# Designing a minibinder for bacterial ribosomal protein uS5

The target is the bacterial small ribosomal subunit protein uS5.

Target sequence: MAQRQRQRDRGSHEREPREFNDRVLDLARVTRVTKGGKRMRFRAAVIIGDGKGRVGLGVAKGTDVAAAVSKANRQARKHLLVIPLVHGTIPHEVRDKFGAARILIKPAPEGTGVKAGGAMRVVLELAGVPNVVGKTLGTSNKINNAKAMMHALASLRERAPTPPPPPVTP

Starting binder sequence: DDELEELYEEMEKGAYGEFSWEELERFRREFEKYGGKYGDDHMLTQIIIEILKMFEKDLKEEEEEEEEE

Computed backbone of the complex, before any changes:
Amino acid sequence: MAQRQRQRDRGSHEREPREFNDRVLDLARVTRVTKGGKRMRFRAAVIIGDGKGRVGLGVAKGTDVAAAVSKANRQARKHLLVIPLVHGTIPHEVRDKFGAARILIKPAPEGTGVKAGGAMRVVLELAGVPNVVGKTLGTSNKINNAKAMMHALASLRERAPTPPPPPVTP
Amino acid sequence: DDELEELYEEMEKGAYGEFSWEELERFRREFEKYGGKYGDDHMLTQIIIEILKMFEKDLKEEEEEEEEE
């Protein structure tokens, strides 16, 4: 029957574990110039992930801190990325950039853990990548590094196009 | 809970105005009393941490701009 729905219906939101964890990556005060003068706004960057290969990034502004964080969280949930994982790591290395942010990520053997710093580590940990090496090659800007990481992860392919079958050896 | 929410509200009011290193240190001390109990994955705790970082950054930038405009 609809047993999966029945089980979820039995489980109240109080008893079910949260599907996504979220992290506030950055918060800043920003000034917005309007016809009425300067207005104070806040910019928040939020990363969400399920620890099972799904991760999202949202960046938003709001009139107060809570509004900025809430809006960034909603943006992250609308643009979830599914990362292909092979043998507990990413399938291949990627170099990528966003603005002045340049990054490199590489597959890593079991037992390595997440060897990356800053915003890259937050993205990879929330995505649930067990083993990976990442290196920041450009600016240390957290938001741009997170955007570069999301772009790089979106370019991952689990399989290359199938080559012609190999010759029969026996 | 209530203590963290009261701290957050006071800090957010300060984010709209001017604040001092003394106020930043007071907020840090109050956060250490309550925030350590809830861990880094608690959303309000994360917000407070980021506000504290934001305050420190702004104070350092203000020190770099010592001259009057």

All structures and binding outcomes here are computed predictions, not measurements.

## Aspartate in place of Gln46, asparagine in place of Ile51

What happens to binding when the binder's third helix carries these substitutions?

Prediction: Binding probably deteriorates. Neither the mutant nor the starting design can be placed reliably on the target, so contacts offer no explanation. The starting design remains the baseline.

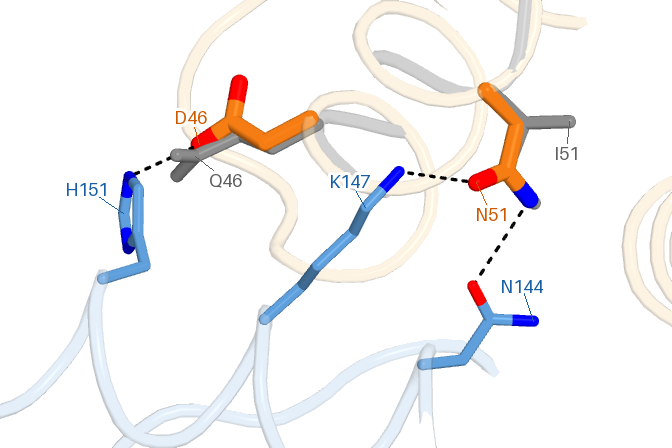
Aspartate in place of Gln46 and asparagine in place of Ile51, superposed near target Asn144, Lys147 and His151, with old side chains gray, new ones orange and target residues blue. Each close-up shows one of several predicted models, with close polar atoms joined by dashes; the description keeps to bonds found in a majority of the models.

## Isoleucine in place of Tyr16, glutamine in place of Asp40

Is this mutant a stronger binder, a weaker binder, or unchanged?

Prediction: Essentially unchanged. Position 16 lies in the first helix and position 40 in a loop. The binding mode remains uncertain, and neither substitution is kept.

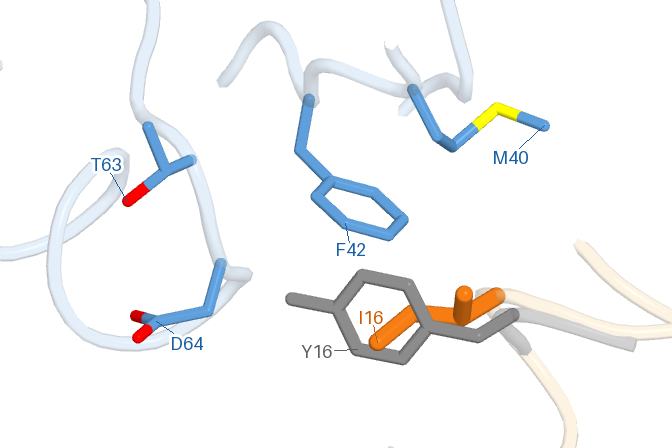
Isoleucine in place of Tyr16, with target Met40, Phe42, Thr63 and Asp64.

## Arginine in place of Glu67

Is this charge reversal favourable for binding?

Prediction: Neutral. The substitution, near the end of the third helix, yields no dependable placement either. The baseline stands.

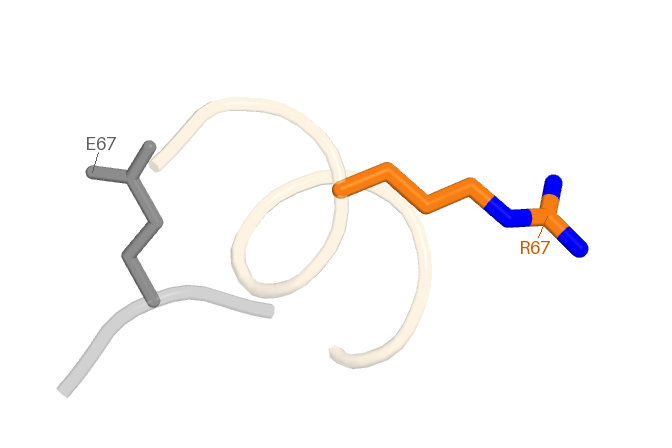
Arginine in place of Glu67, superposed, with no target residue close enough to show.

## Methionine in place of Ala15, valine in place of Ile47

Does this pair strengthen or weaken the complex?

Prediction: It weakens it. One side chain grows in the first helix and another shrinks in the third, but without a reliable model the cause is unclear. Both are dropped.

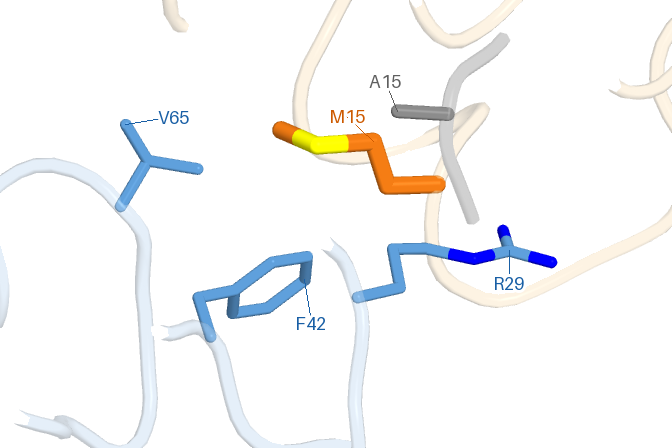
Methionine in place of Ala15, with target Arg29, Phe42 and Val65.

## Glutamine in place of Tyr16, arginine in place of Glu50

Does this mutant bind the target better?

Prediction: Yes, binding goes up. A credible complex now emerges. Gln16 rests against target Phe42 and hydrogen-bonds to the backbone of Thr63. Arg50, in the third helix, lies along target Val24 and Leu27 and hydrogen-bonds to the backbone of Val24 and Leu25, despite the nearby positive charge of Lys142.

Both new side chains can donate hydrogen bonds, which plausibly suits exposed backbone, though their contributions cannot be separated. This mutant becomes the baseline.

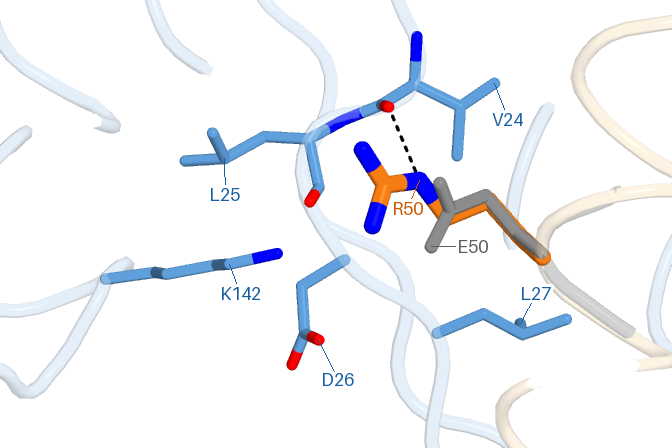
Arginine in place of Glu50, superposed, with target Val24, Leu25, Leu27 and Lys142.

## Valine in place of Ile51, glycine in place of Asp58

How do these third-helix substitutions change binding?

Prediction: They erode it. In the baseline, Ile51 touches target Leu27 and Val65, and Asp58 forms a salt bridge with target Arg29. The mutant has no reliable placement. Valine's shorter reach or glycine's lack of charge and poor helix propensity could be responsible. Neither is kept.

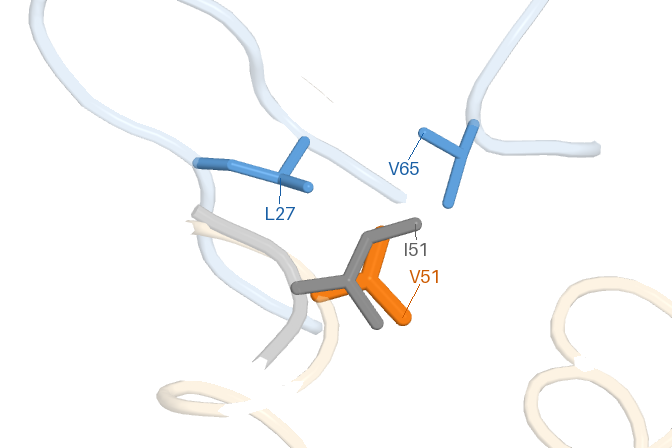
Valine in place of Ile51, with target Leu27 and Val65.

## Methionine in place of Ile51

What happens to binding with this substitution alone?

Prediction: Binding probably improves. Methionine meets the same target residues as isoleucine, Leu27 and Val65, so no new partner explains the gain. Its flexible, unbranched chain may fit this hydrophobic patch more comfortably. Met51 joins the baseline.

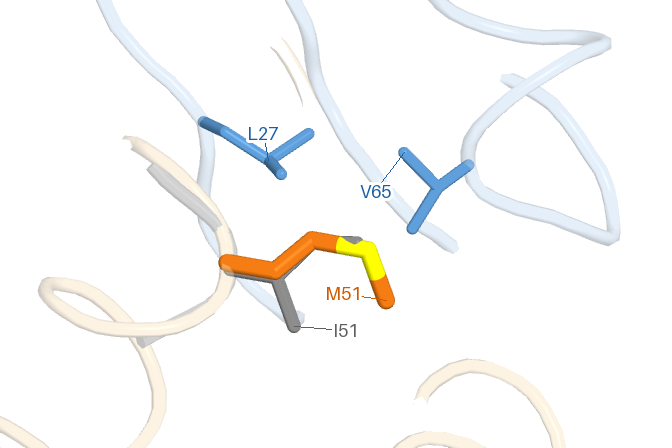
Methionine in place of Ile51, with target Leu27 and Val65.

## Aspartate in place of Tyr8, asparagine in place of Gly17

Where does this mutant belong: stronger, weaker, or no change?

Prediction: Much weaker. Tyr8, in the first helix, covers target Val65 and hydrogen-bonds to the backbone of Ala66, while the loop backbone at Gly17 bonds to target Arg29. The mutant cannot be positioned with confidence. Aspartate may suit the nonpolar surface poorly, or the loop may need glycine's flexibility. The baseline stands.

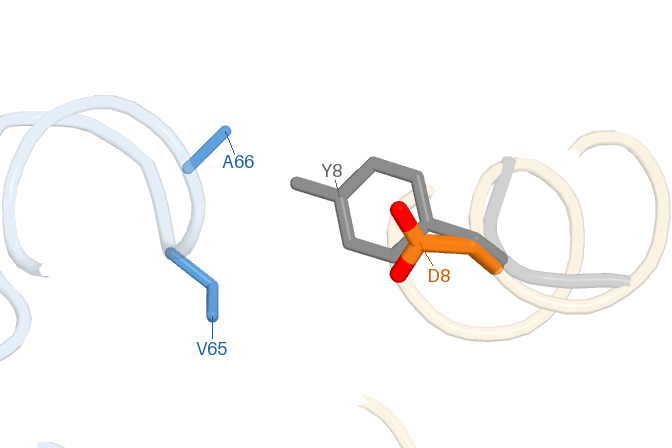
Aspartate in place of Tyr8, superposed, with target Val65 and Ala66.

## Glutamine in place of Glu12, glutamate in place of Asp58

Are these substitutions favourable for binding?

Prediction: Yes, highly favourable. In the first helix, Glu12 lies against target Asp64 and Val65. Gln12 keeps its hydrogen bond to the Val65 backbone and lies against Asp64 and Phe42, presumably relieving repulsion between two acids. The longer Glu58 preserves the salt bridge with target Arg29 and also nestles against that residue.

Elsewhere, binder Tyr8 gains contact with target Ala66, binder Phe19 with target Arg29, and binder Asp41 pairs with target Arg18. Either substitution could drive the gain, and both enter the baseline.

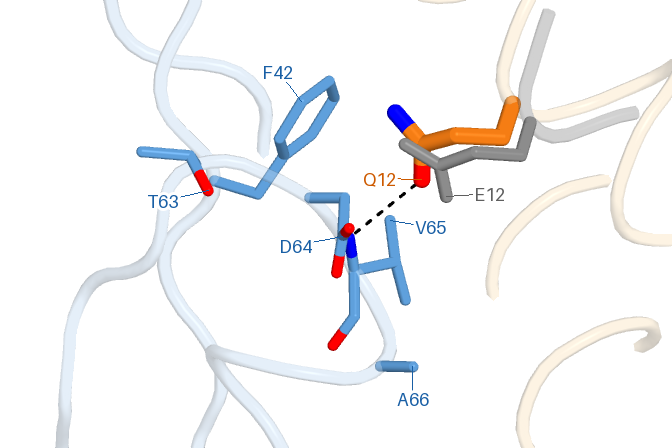
Glutamine in place of Glu12, with target Phe42, Asp64, Val65 and Ala66.

## Proline in place of Glu18, valine in place of Leu44

Does this pair strengthen or weaken the complex?

Prediction: It weakens it. Neither position consistently touches the target, before or after. However, Tyr8 loses its hold on target Ala66, and Gln12 trades contact with target Asp64 for a bond to the Ala66 backbone. A stiffer loop at 18 or a less stable helix at 44 might shift the binder. Both are discarded.

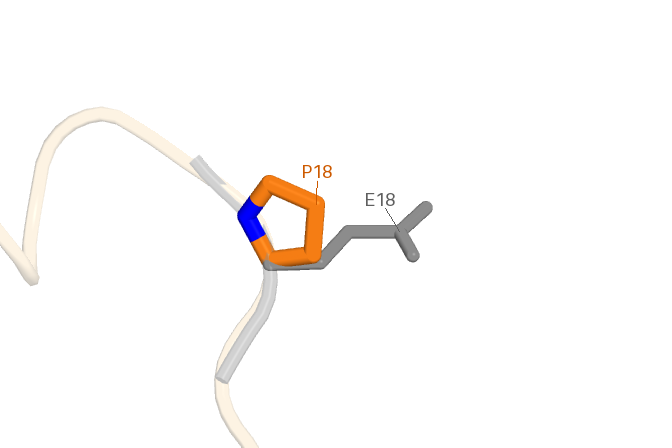
Proline in place of Glu18, superposed, with no target residue nearby.

## Leucine in place of Gln12, glutamate in place of His42

Does the binder grip the target better with these substitutions?

Prediction: No, it binds far worse. Leu12 still touches target Phe42 and Asp64, but its side chain cannot hydrogen-bond to the Val65 backbone. Binder Gln16 loses target Phe42 and Thr63, and the salt bridge to target Arg18 disappears, although binder Tyr8 and Ile47 gain contact with target Val65.

Loop position 42 makes no lasting contact with either side chain, so leucine is the likelier cause. The baseline stands.

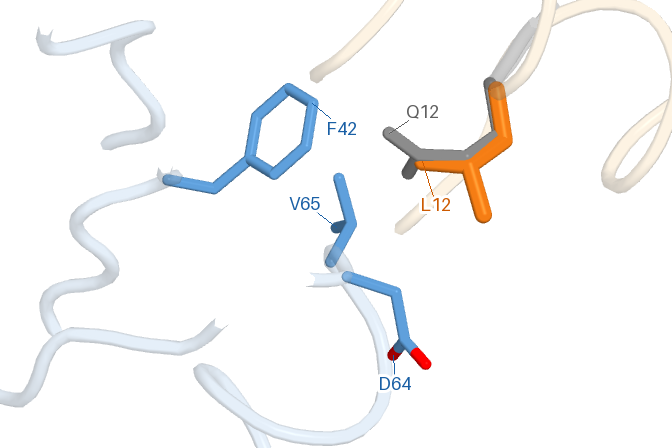
Leucine in place of Gln12, superposed, with target Phe42, Asp64 and Val65.

## Glutamate in place of His42, serine in place of Glu58

In brief, how does this pair affect binding?

Prediction: It erodes binding. Short, uncharged serine only grazes target Arg29, giving up glutamate's salt bridge and close fit. That probably explains the decline, since position 42 again has no regular partner. Neither substitution is kept.

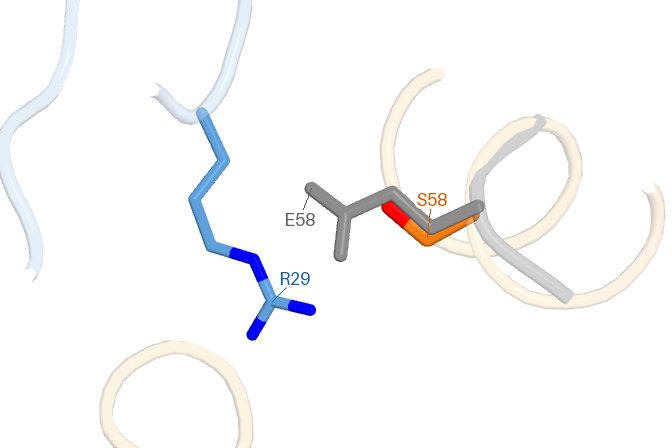
Serine in place of Glu58, superposed, with target Arg29.

## Valine in place of Phe19, glutamate in place of His42

What happens to binding with these loop substitutions?

Prediction: Binding probably deteriorates. Phe19 lies against target Arg29, a contact valine does not sustain, and Gln16 loses its bond to target Thr63. Position 42 still contributes no stable contact. A broad aromatic ring likely suits the arginine better than a small branched group. The baseline is retained.

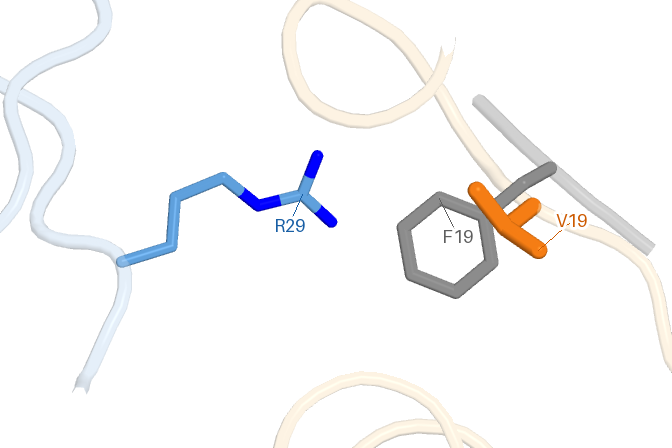
Valine in place of Phe19, with target Arg29.

## Leucine in place of Glu30, glutamate in place of His42

Should this mutant be classed as stronger, weaker, or unchanged?

Prediction: About unchanged. Neither position 30, in the second helix, nor position 42 engages the target steadily. Asp41 loses its salt bridge to target Arg18 at little apparent cost. This suggests that the earlier mutants with Glu42 suffer mainly from their other substitutions. The pair is not adopted.

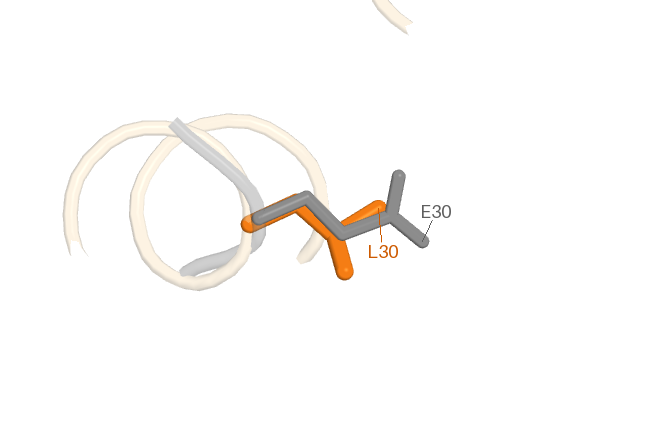
Leucine in place of Glu30, with no target residue in range.

## Glutamate in place of Asp40, arginine in place of Glu67

Would these substitutions be favourable?

Prediction: Neither favourable nor harmful. Both acids at position 40 merely brush target Arg23, and position 67 has no persistent partner with either charge. The baseline stays.

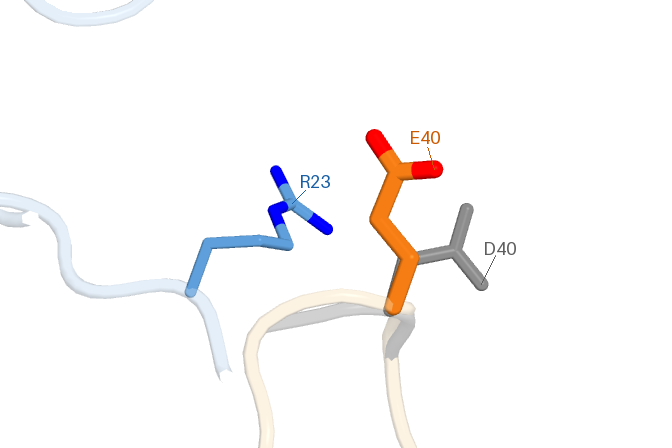
Glutamate in place of Asp40, superposed, with target Arg23.

## Serine in place of Gln46, tyrosine in place of Arg50

Is the complex strengthened or weakened?

Prediction: Greatly weakened. Gln46 hydrogen-bonds to the backbone of target Asp22 and Val24 and leans on Arg23, while serine keeps none of this. Tyr50 retains arginine's contacts with target Val24 and Leu27 but loses the bond to Leu25. Binder Met43 also leaves target Val24.

Removing the charge near target Lys142 and bringing binder Ile47 against target Val65 do not compensate. This target strand seems to favor long hydrogen-bonding side chains. Both substitutions are rejected.

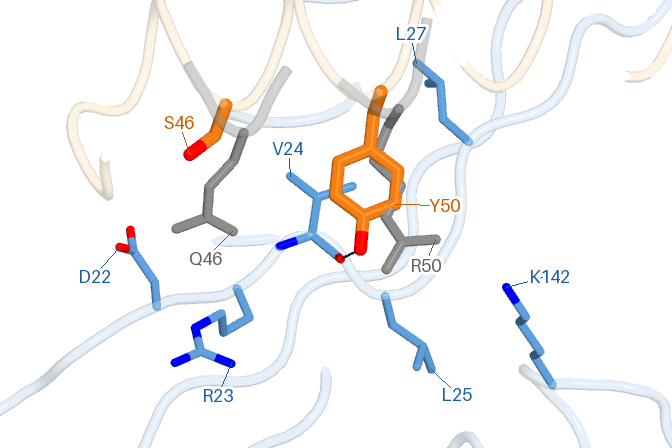
Serine in place of Gln46 and tyrosine in place of Arg50, with target Asp22, Arg23, Val24, Leu25, Leu27 and Lys142.

## Valine in place of Leu44, alanine in place of Glu62

Does this third-helix mutant bind better?

Prediction: No, it binds worse. Neither position holds a target contact in either design, so the interface does not explain the result. Both mutants carrying Val44 decline, hinting at valine's low helix propensity, but it never appears alone. The baseline stands.

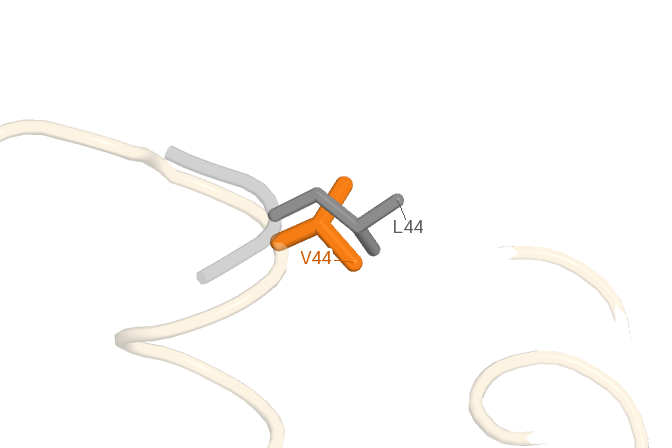
Valine in place of Leu44, with no target residue nearby.

## Methionine in place of Ile47, tryptophan in place of Met54

How do these substitutions alter binding?

Prediction: They erode it severely. In the third helix, Ile47 meets target Val69, and Met54 lies across target Leu27, Ala28 and Arg29. The mutant has no trustworthy binding mode. Tryptophan may be too bulky, though Met47 could also contribute. Neither is kept.

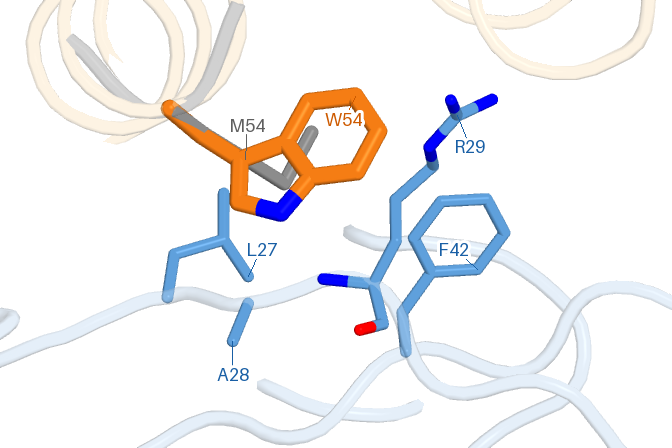
Tryptophan in place of Met54, superposed, with target Leu27, Ala28, Arg29 and Phe42.

## Leucine in place of Gln12, tryptophan in place of Met51

What happens to binding when the binder carries this pair?

Prediction: Binding probably deteriorates sharply, and the binder can no longer be placed reliably. Leucine lacks the amide with which Gln12 bonds to the target Val65 backbone, and tryptophan may crowd the space Met51 occupies by target Leu27 and Val65. The earlier Leu12 mutant also fares badly, so tryptophan's share is unknown. The baseline stands.

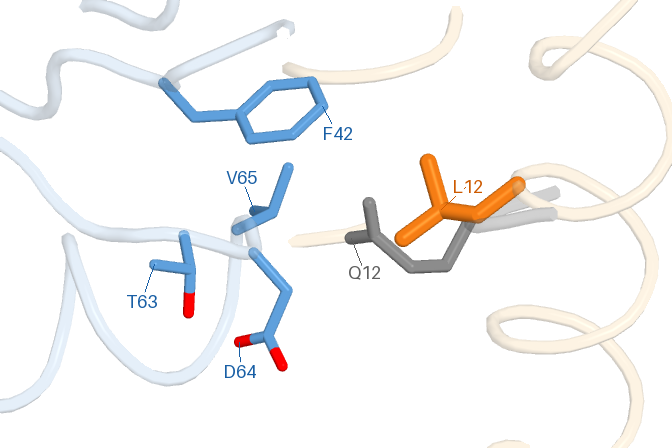
Leucine in place of Gln12, superposed, with target Phe42, Thr63, Asp64 and Val65.

## The resulting design

The best design carries Gln12, Gln16, Arg50, Met51 and Glu58. It has a confidently modelled interface and is predicted to bind far better than the starting design.

Final binder sequence: DDELEELYEEMQKGAQGEFSWEELERFRREFEKYGGKYGDDHMLTQIIIRMLKMFEKELKEEEEEEEEE

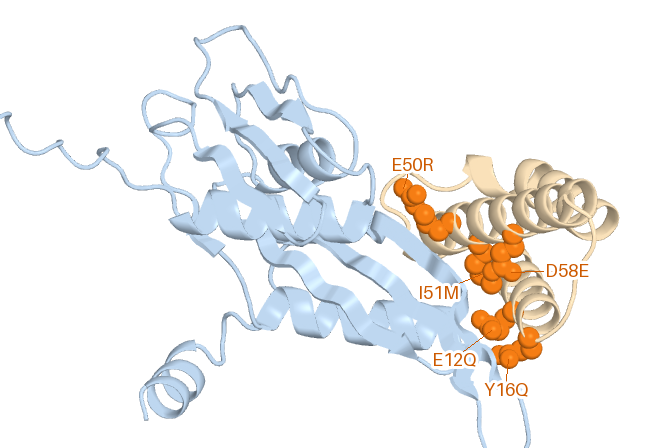
The final complex, with the target pale blue, the binder pale orange and side chains that differ from the start as orange spheres.

## What this target wants from a binder

The predictions favor long polar side chains that reach the target's backbone: binder Gln46 and Arg50 along target Asp22 to Leu25, and binder Tyr8, Gln12 and Gln16 along target Thr63 to Ala66. Between these groups they favor medium-sized hydrophobic residues, with binder Met43, Ile47, Met51 and Met54 covering target Val24, Val69, Val65 and Leu27. Methionine at 51 is the only gain traced to a single substitution.

Around target Arg29, the favored binder offers a long acid at 58, an aromatic ring at 19 and backbone hydrogen bonds from Ala15 and Gly17. Binder positions 30, 40, 42 and 67 appear tolerant.

The predictions disfavor leucine at 12, short side chains at 19, 46 and 58, tryptophan at 51 or 54, and valine at 44. Each of these warnings rests on paired substitutions, so each remains an inference.